The surface this binder covers is mostly one helix of a DUF3237 domain-containing protein from the Patescibacteria group. Hydrophobic side chains sit among charged ones there, with loops and a strand tryptophan around the edges.

The target: MTEETDKLLTKGLQEGFAGRSVIQNVERGGFTIKSSHFKDGDGNVYHDEWSADRAGGGQEIVKVGETSSTRVYAGGTISPGKLKLLGISEGDVMIFLKKQITENKGKIRLHTNFEPEPEGDWQYSYRILDTDKEIPLTVGKELIKYKGKLVFVHDFIISPID

The starting design, a 78-residue minibinder: MTPVQEAYYEVMLEKVKKLADKMEPEDLIIAVLILQYAEATPTQIEWFAKILDKVEPGLGKEFIKLAEERLKELEAKQ

Structure prediction before any mutation:
Amino acid sequence: MTEETDKLLTKGLQEGFAGRSVIQNVERGGFTIKSSHFKDGDGNVYHDEWSADRAGGGQEIVKVGETSSTRVYAGGTISPGKLKLLGISEGDVMIFLKKQITENKGKIRLHTNFEPEPEGDWQYSYRILDTDKEIPLTVGKELIKYKGKLVFVHDFIISPID
Amino acid sequence: MTPVQEAYYEVMLEKVKKLADKMEPEDLIIAVLILQYAEATPTQIEWFAKILDKVEPGLGKEFIKLAEERLKELEAKQ
Repeated sequence: MTEETDKLLTKGLQEGFAGRSVIQNVERGGFTIKSSHFKDGDGNVYHDEWSADRAGGGQEIVKVGETSSTRVYAGGTISPGKLKLLGISEGDVMIFLKKQITENKGKIRLHTNFEPEPEGDWQYSYRILDTDKEIPLTVGKELIKYKGKLVFVHDFIISPID
Repeated sequence: MTPVQEAYYEVMLEKVKKLADKMEPEDLIIAVLILQYAEATPTQIEWFAKILDKVEPGLGKEFIKLAEERLKELEAKQ
């Protein structure tokens, strides 16, 4: 993975929050799924497709010159019933996640651990579970805890595309 | 919307309109997201108030006061 690939993976997430990426419904094999697309000024491409509301999975694809990579993911929040018992909403969890994405550019969902101090009752962590240099893969796990209880998980795999 | 959600949405919208150019970009993104969810959870109210306090200390407390006053007006029309 190159530094430019990592920057584009980060920027693609950021552009979605700024509203520059248009979220569209697309048809894939008889399913309606969502997509987001971003192209920078150098012709590099970021594309994300996912099937998820509260939970599900997706795939991000980036192209920088002739190099392509993917970041696949799955997970989401715990059930609405369990969130209600904790006194929080799915929105609370998703807003906290987006705070972490926005505030910690280049530190999450990539190739290194990131475990900042808790913000009140809320705790974010991203931990590397596995790496390989020969097939340059990264496997990472992202967690959110509220009052010490797990409320959100995403698992990520970052891989070259050849 | 519930009356609580409506009261907070109205005041949040006014604060974003008046103060957007004084917020850090990252804070504005979060403030707008809270506004768009329009859930008025205790957590979201607290986070919005903290964003306002970063613009100017005391604005978070003022925001809650204004929203609670608006809530009373909405409930009195019941």

All the structures and binding effects here come from computation, so however reasonable they sound, they are predictions rather than measurements. The binder meets the target with its second and third helices and the loop between them. Edits always refer to the binder, and each trial builds on the current lead, which at first is the starting design.

We begin with W47→K. This tryptophan, on the third helix, lies against target residues D92, I95, F96 and W122. Following the edit, the predicted complex is far less stable, and no reliable binding arrangement emerges. Most likely a thin, charged lysine cannot replace a broad ring on this largely hydrophobic patch, even with an aspartate nearby.

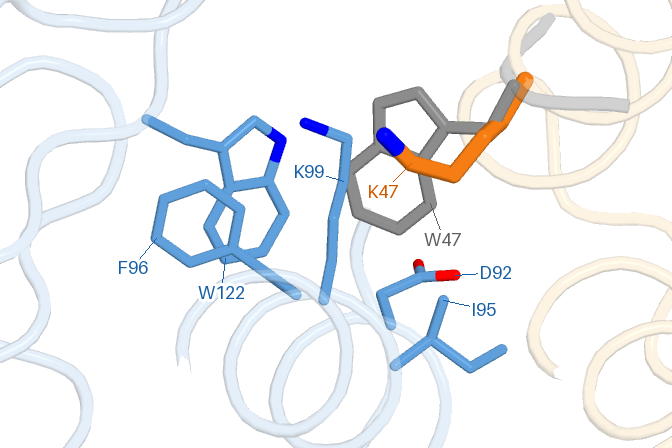
W47→K beside target D92, I95, F96, K99 and W122, with the old side chain gray, the new one orange and target residues blue. The close-ups each come from a single predicted structure, whose polar contacts are dashed; the text counts only contacts that most of the models share.

Next is E26→D/I29→Q, on the second helix. E26 rests on target T102 and forms a salt bridge with K105, while I29 only grazes T102. The pair appears to improve binding in the prediction and becomes the current lead. D26 keeps both interactions on a shorter side chain, and Q29 hydrogen bonds to the backbone of target A18. Giving an exposed loop backbone a polar partner is a plausible gain, though neither edit is tested alone.

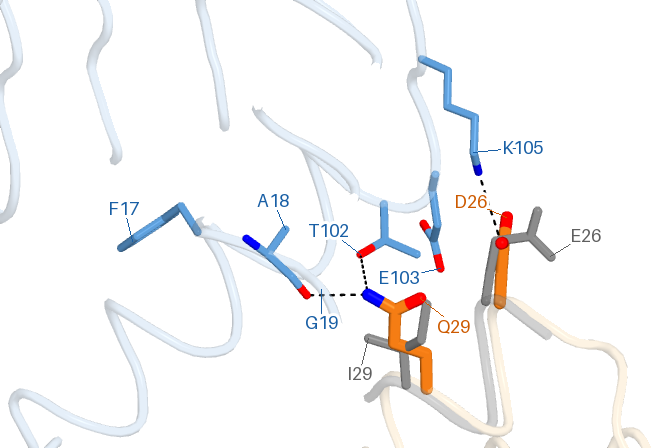
E26→D/I29→Q near target F17, A18, G19, T102, E103 and K105.

I34→V/Y37→L changes residues further along that helix. I34 touches target I95, and Y37 covers G91 and I95. For this variant, we'd expect much weaker binding than the current lead's. L37 still reaches both partners, but V34 hardly meets I95. Elsewhere, binder D26 loses its salt bridge and L33 leaves target K98. Smaller side chains may let the whole helix shift, with either edit potentially responsible.

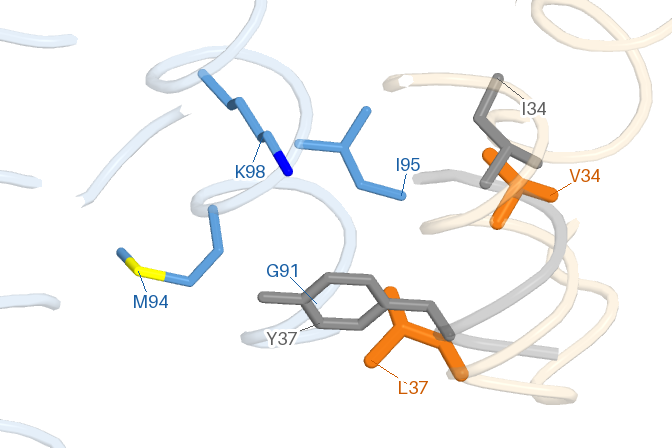
I34→V/Y37→L by target G91, M94, I95 and K98.

D27→P/Y37→R alters the same tyrosine along with an aspartate that sits close to the like charge of target E103. Against the current lead, it is predicted to make a far poorer binder, with no dependable placement on the target. Proline could disturb the binder's helix, and arginine brings charge to a nonpolar spot near target K98. Either might outweigh any relief from removing the acid.

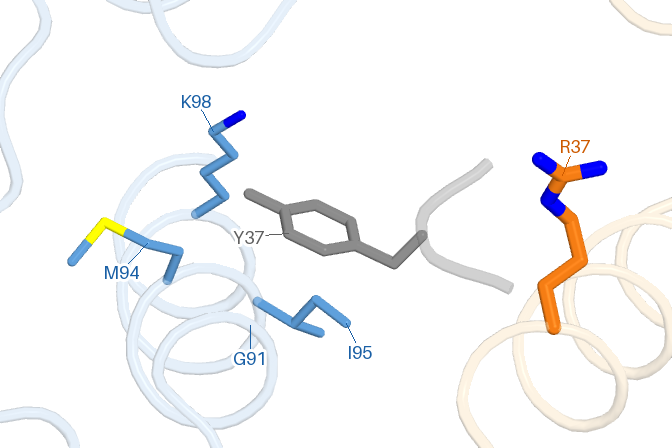
Y37→R overlaid on the earlier design's pose, with target G91, M94, I95 and K98.

In D26→F/T41→S, the aspartate is the one paired with target K105, and the loop threonine both hydrogen bonds to target D92 and nestles against it. The modelled complex is much less stable. F26 spreads over target K99, T102 and E103 but cannot form a salt bridge. S41 retains the hydrogen bond without the snug fit, and binder I34 slips off target I95. The added ring apparently fails to cover these losses.

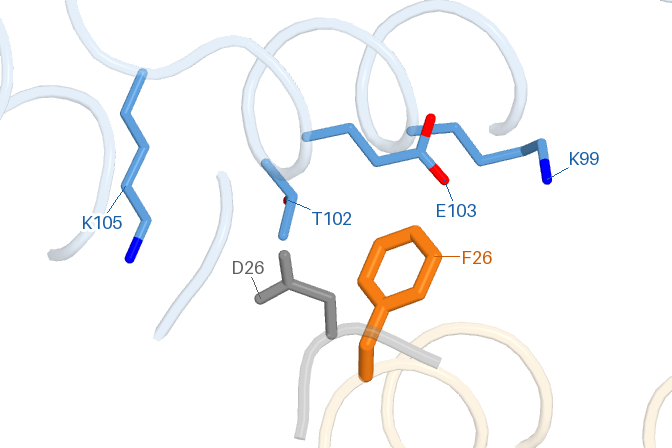
D26→F among target K99, T102, E103 and K105.

I30→L/W47→T pairs a change to the isoleucine lying along target K99 and E103 with another to the tryptophan over I95, F96 and W122. In the prediction, this appears to impair binding severely. L30 only brushes target I95 and K98, and T47 holds no lasting contact. Emptying the tryptophan's place is a likely cause, although the differently branched leucine may add to the damage.

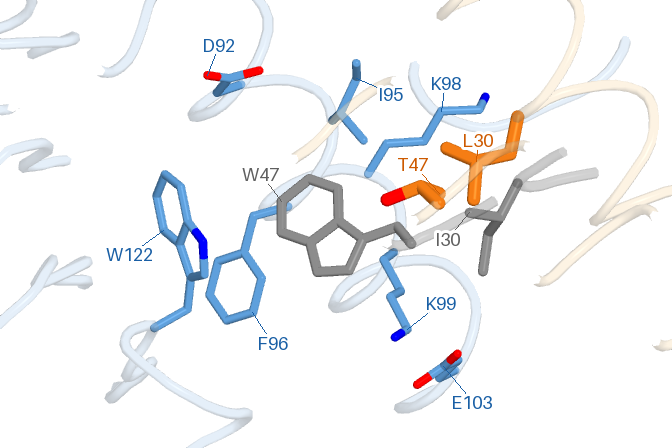
I30→L/W47→T with target D92, I95, F96, K98, K99, E103 and W122.

Then comes D26→E/Q29→Y, at the residues that engage target K105 and the A18 backbone. We'd expect binding on par with the current lead's, so the lead stays. Y29 preserves the backbone hydrogen bond and leans on target A18, K98 and T102. E26, however, ends up against the acidic target E103 with no salt bridge, and binder L33 and I34 lose touch with target I95. The gains and losses may simply cancel.

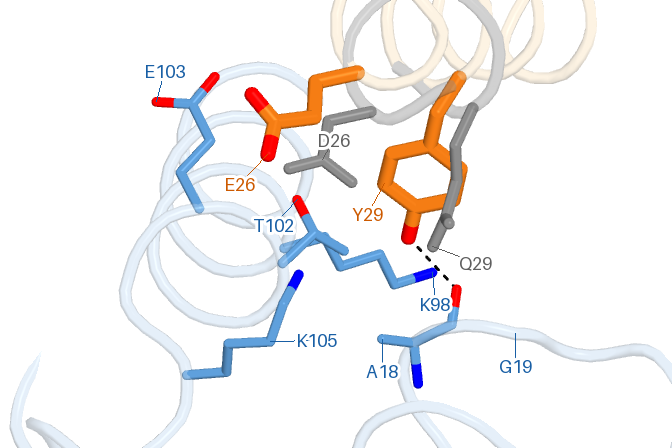
D26→E/Q29→Y near target A18, G19, K98, T102, E103 and K105.

D26→N changes only the aspartate that touches target T102 and pairs with K105. It is predicted to leave the design a poorer binder. N26 stays against T102, but the salt bridge is gone. Since asparagine is almost the same size and shape, this is good evidence that the charge itself contributes.

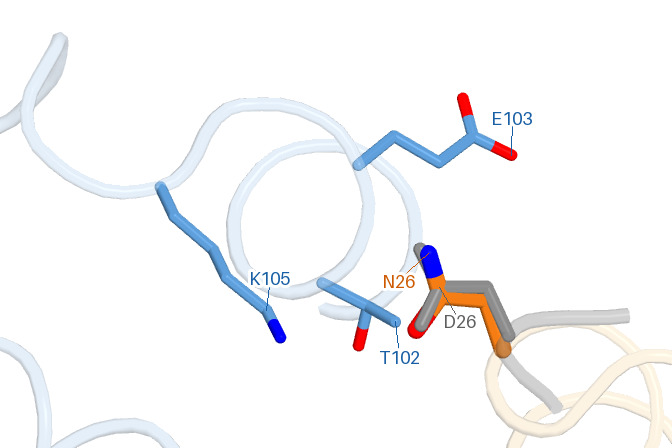
D26→N beside target T102, E103 and K105.

E6→Q/L33→F combines a first-helix position away from the interface with a leucine resting on target I95 and K98. Following these edits, the computed complex is more stable, and this becomes the current lead. Q6 remains out of contact. F33 keeps K98 and reaches target A18, and in later models of this design it touches I95 too. The larger ring probably fills the space between the target's helix and loop, though this trial cannot exclude a contribution from Q6.

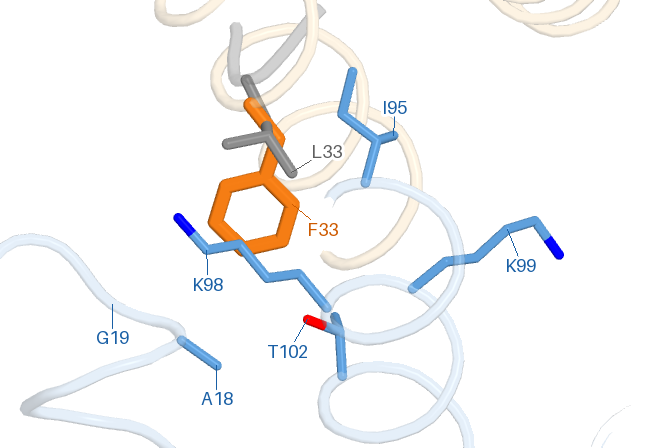
L33→F with target A18, G19, I95, K98, K99 and T102.

I45→V shortens a third-helix residue that has no regular partner on the target. It appears to have essentially no effect on predicted binding and is not kept. Valine makes no lasting contact either, so the interface presumably never feels the missing carbon.

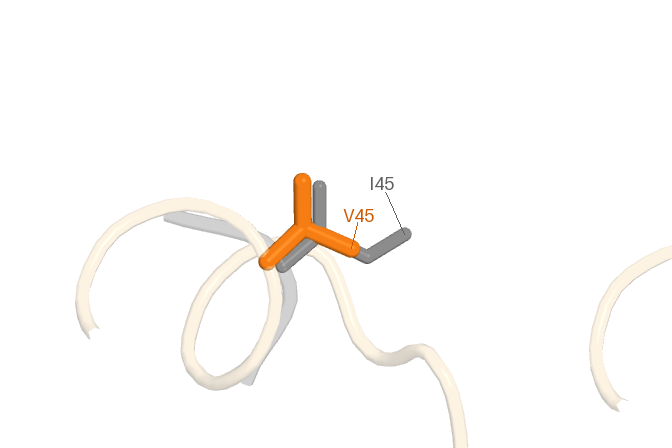
I45→V, with no target residue near enough to draw.

T43→I, on the same helix, replaces a threonine that touches target D92 and W122. Here we'd expect about the same affinity as the current lead's, which stays in place. I43 keeps those neighbors and adds target I88 and Y146. The contacts don't explain why this brings no gain, a reminder that touching more of the target need not help.

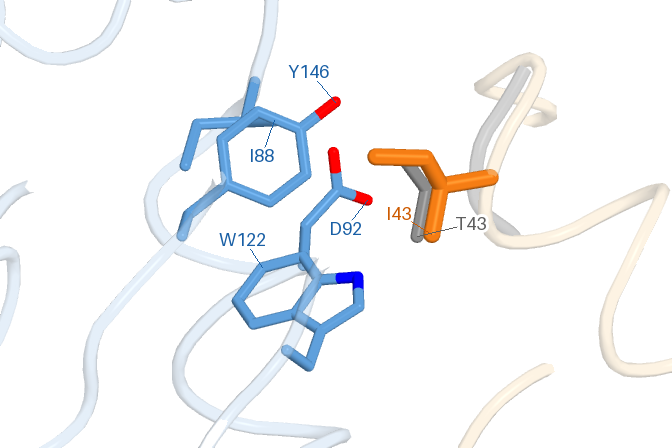
T43→I among target I88, D92, W122 and Y146.

D26→K/Q29→D returns to the aspartate paired with target K105 and to the glutamine, which in the current lead hydrogen bonds to target R20 as well as the A18 backbone and rests on T102. The result is predicted to be a poorer binder. K26 retains only T102, D29 just skims target K98, and binder F33 loses target A18 while touching I95. Lysine cannot pair with another lysine, and aspartate seems ill suited to the loop bonds, being shorter and normally unable to donate a hydrogen bond.

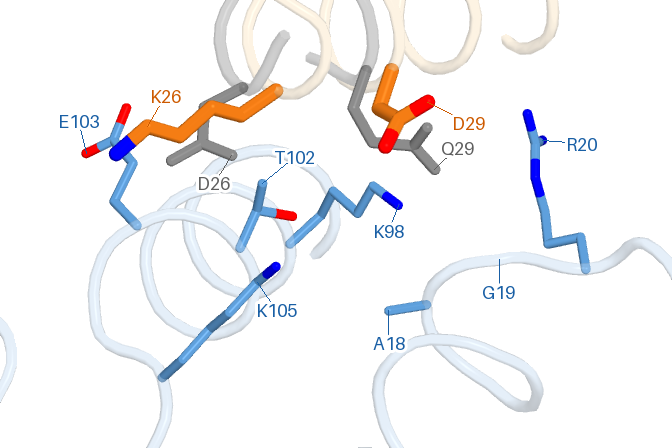
D26→K/Q29→D near target A18, G19, R20, K98, T102, E103 and K105.

D26→W/Q29→W acts on those same links to the target's K105 and its loop around A18. The predicted complex is far less stable. W26 lies on target T102 and W29 on R20, with the salt bridge and hydrogen bonds all gone. Tyrosine at position 29 was tolerated in a variant that kept the backbone bond, so lost polar pairing may matter more here than bulk alone.

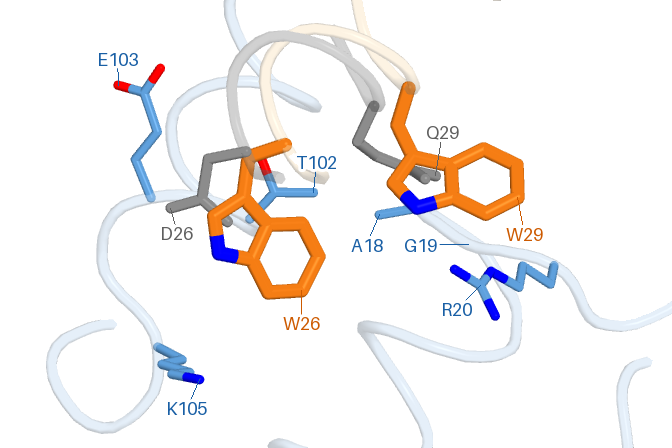
D26→W/Q29→W near target A18, G19, R20, T102, E103 and K105.

Q29→S/F33→K takes the loop-bonded glutamine together with the phenylalanine against target A18 and K98. This appears to impair binding in the model. S29 hydrogen bonds to target K98 instead of the loop, while K33 touches only K98, placing like charges together. Both edits give up the target's A18, which probably contributes to the decline.

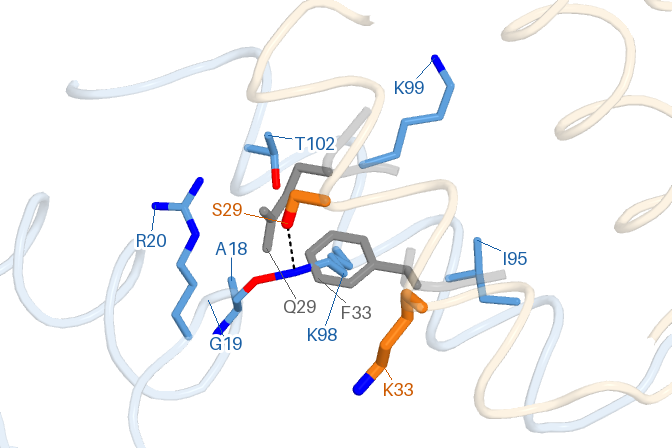
Q29→S/F33→K with target A18, G19, R20, I95, K98, K99 and T102.

L13→V/K17→A trims first-helix side chains that don't consistently reach the target. We'd expect binding level with the current lead's, and the edits are left behind. Neither new residue engages the target, which fits this helix having little direct role in recognition.

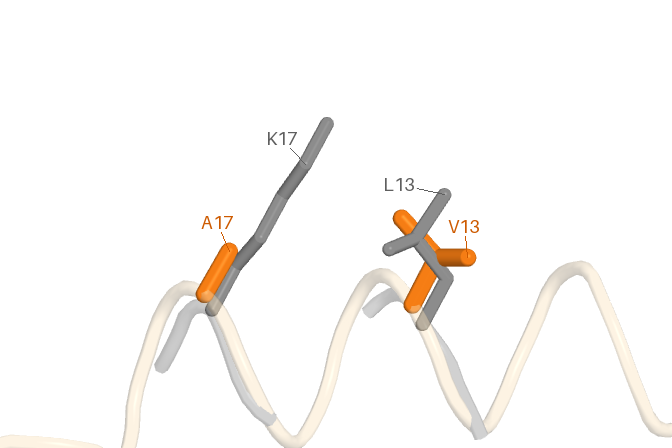
L13→V/K17→A, with no target residue close enough to show.

With Y37→N/T41→L, the tyrosine being replaced now spans target G91, M94 and I95, and the threonine is the one bonded to D92. Against the current lead, the variant is predicted to be a much poorer binder. N37 reaches only I95, and L41 makes glancing contact with target S89 and D92. Binder T43 also comes off D92, although Q29 gains a hydrogen bond to target T102. Lost ring coverage and the missing threonine hydroxyl are both credible causes.

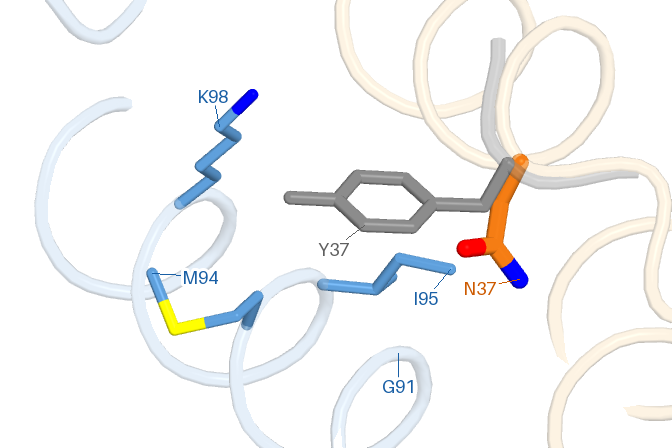
Y37→N by target G91, M94, I95 and K98.

V32→G removes a second-helix side chain that has no persistent contact with the target. Following this edit, the modelled complex is more stable, and it becomes the current lead. G32 doesn't touch the target either, so the contacts offer no explanation. The helix might settle a little differently, but that is a guess, and glycine usually destabilizes helices.

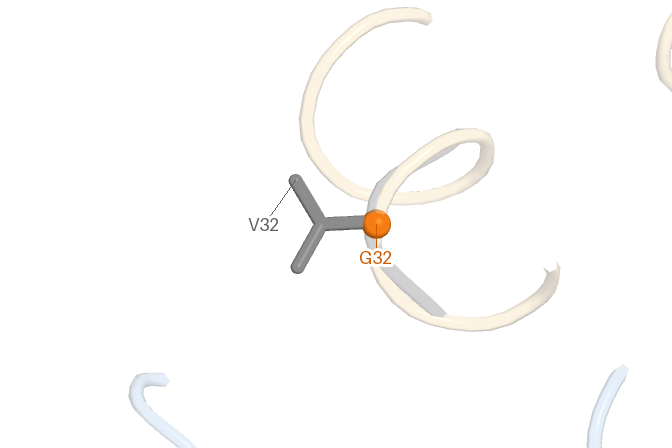
V32→G, with no target residue within drawing distance.

F33→L puts leucine back where the ring lies against target A18, I95 and K98. It appears to weaken predicted binding. L33 keeps only K98, and a new hydrogen bond from binder Q29 to target T102 evidently doesn't compensate. Because this edit comes alone, it supports the idea that phenylalanine drove the earlier gain from E6→Q/L33→F.

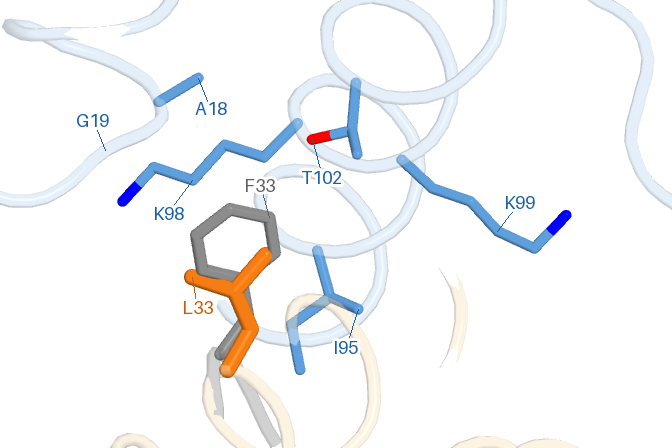
F33→L with target A18, G19, I95, K98, K99 and T102.

E39→Y/W47→E changes a loop glutamate, which hydrogen bonds to target S89 close to the like-charged D92, and the tryptophan covering D92, I95, F96 and W122. We'd expect far weaker binding than the current lead's, and the prediction cannot settle on a trustworthy complex. E47 would put an acid beside target D92 while uncovering the hydrophobic patch. That fits the other tryptophan replacements, and leaves the effect of Y39 unknown.

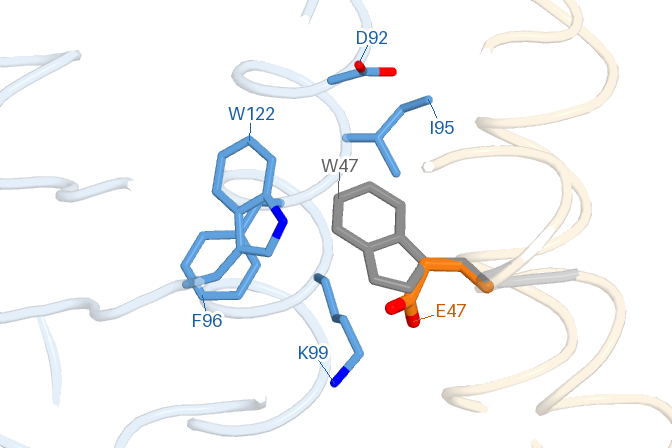
W47→E overlaid on the earlier design's pose, with target D92, I95, F96, K99 and W122.

The best design overall is therefore the V32→G lead, carrying E6→Q/E26→D/I29→Q/V32→G/L33→F. It is predicted to bind far better than the starting design, and its interface is modelled with confidence.

The final sequence: MTPVQQAYYEVMLEKVKKLADKMEPDDLQIAGFILQYAEATPTQIEWFAKILDKVEPGLGKEFIKLAEERLKELEAKQ

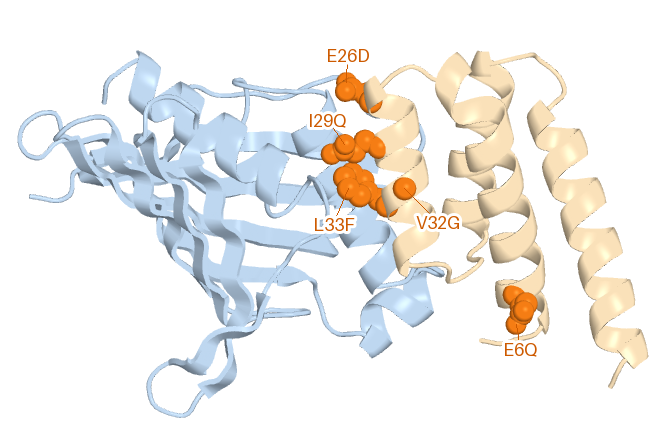
The whole final complex, with the target pale blue, the binder pale orange and side chains that differ from the start as orange spheres.

What the predictions favor for this target is generous hydrophobic coverage around its I95. On the binder, that means W47 over the target's I95, F96 and W122, Y37 over its G91, M94 and I95, and F33 reaching from its I95 and K98 to A18. Binder I30 and I34 fill in alongside. The evidence for the rings is cleanest at positions 33 and 47, since position 37 was only changed in pairs.

Around that core, the predictions favor matched polar partners. Binder position 26 does best with a short acid facing target K105, and position 29 with a side chain able to hydrogen bond to the target's A18 backbone, such as glutamine. At the other end, binder T41 and Q44 bond to target D92 and E39 to target S89, though none was tested alone. Binder position 43 accepts threonine or isoleucine, and the benefit of glycine at 32 is too poorly understood to generalize.

The changes they disfavor are shrinking or charging the aromatic positions, neutralizing or reversing the charge at 26, and trading the salt bridge and loop hydrogen bonds for bulk.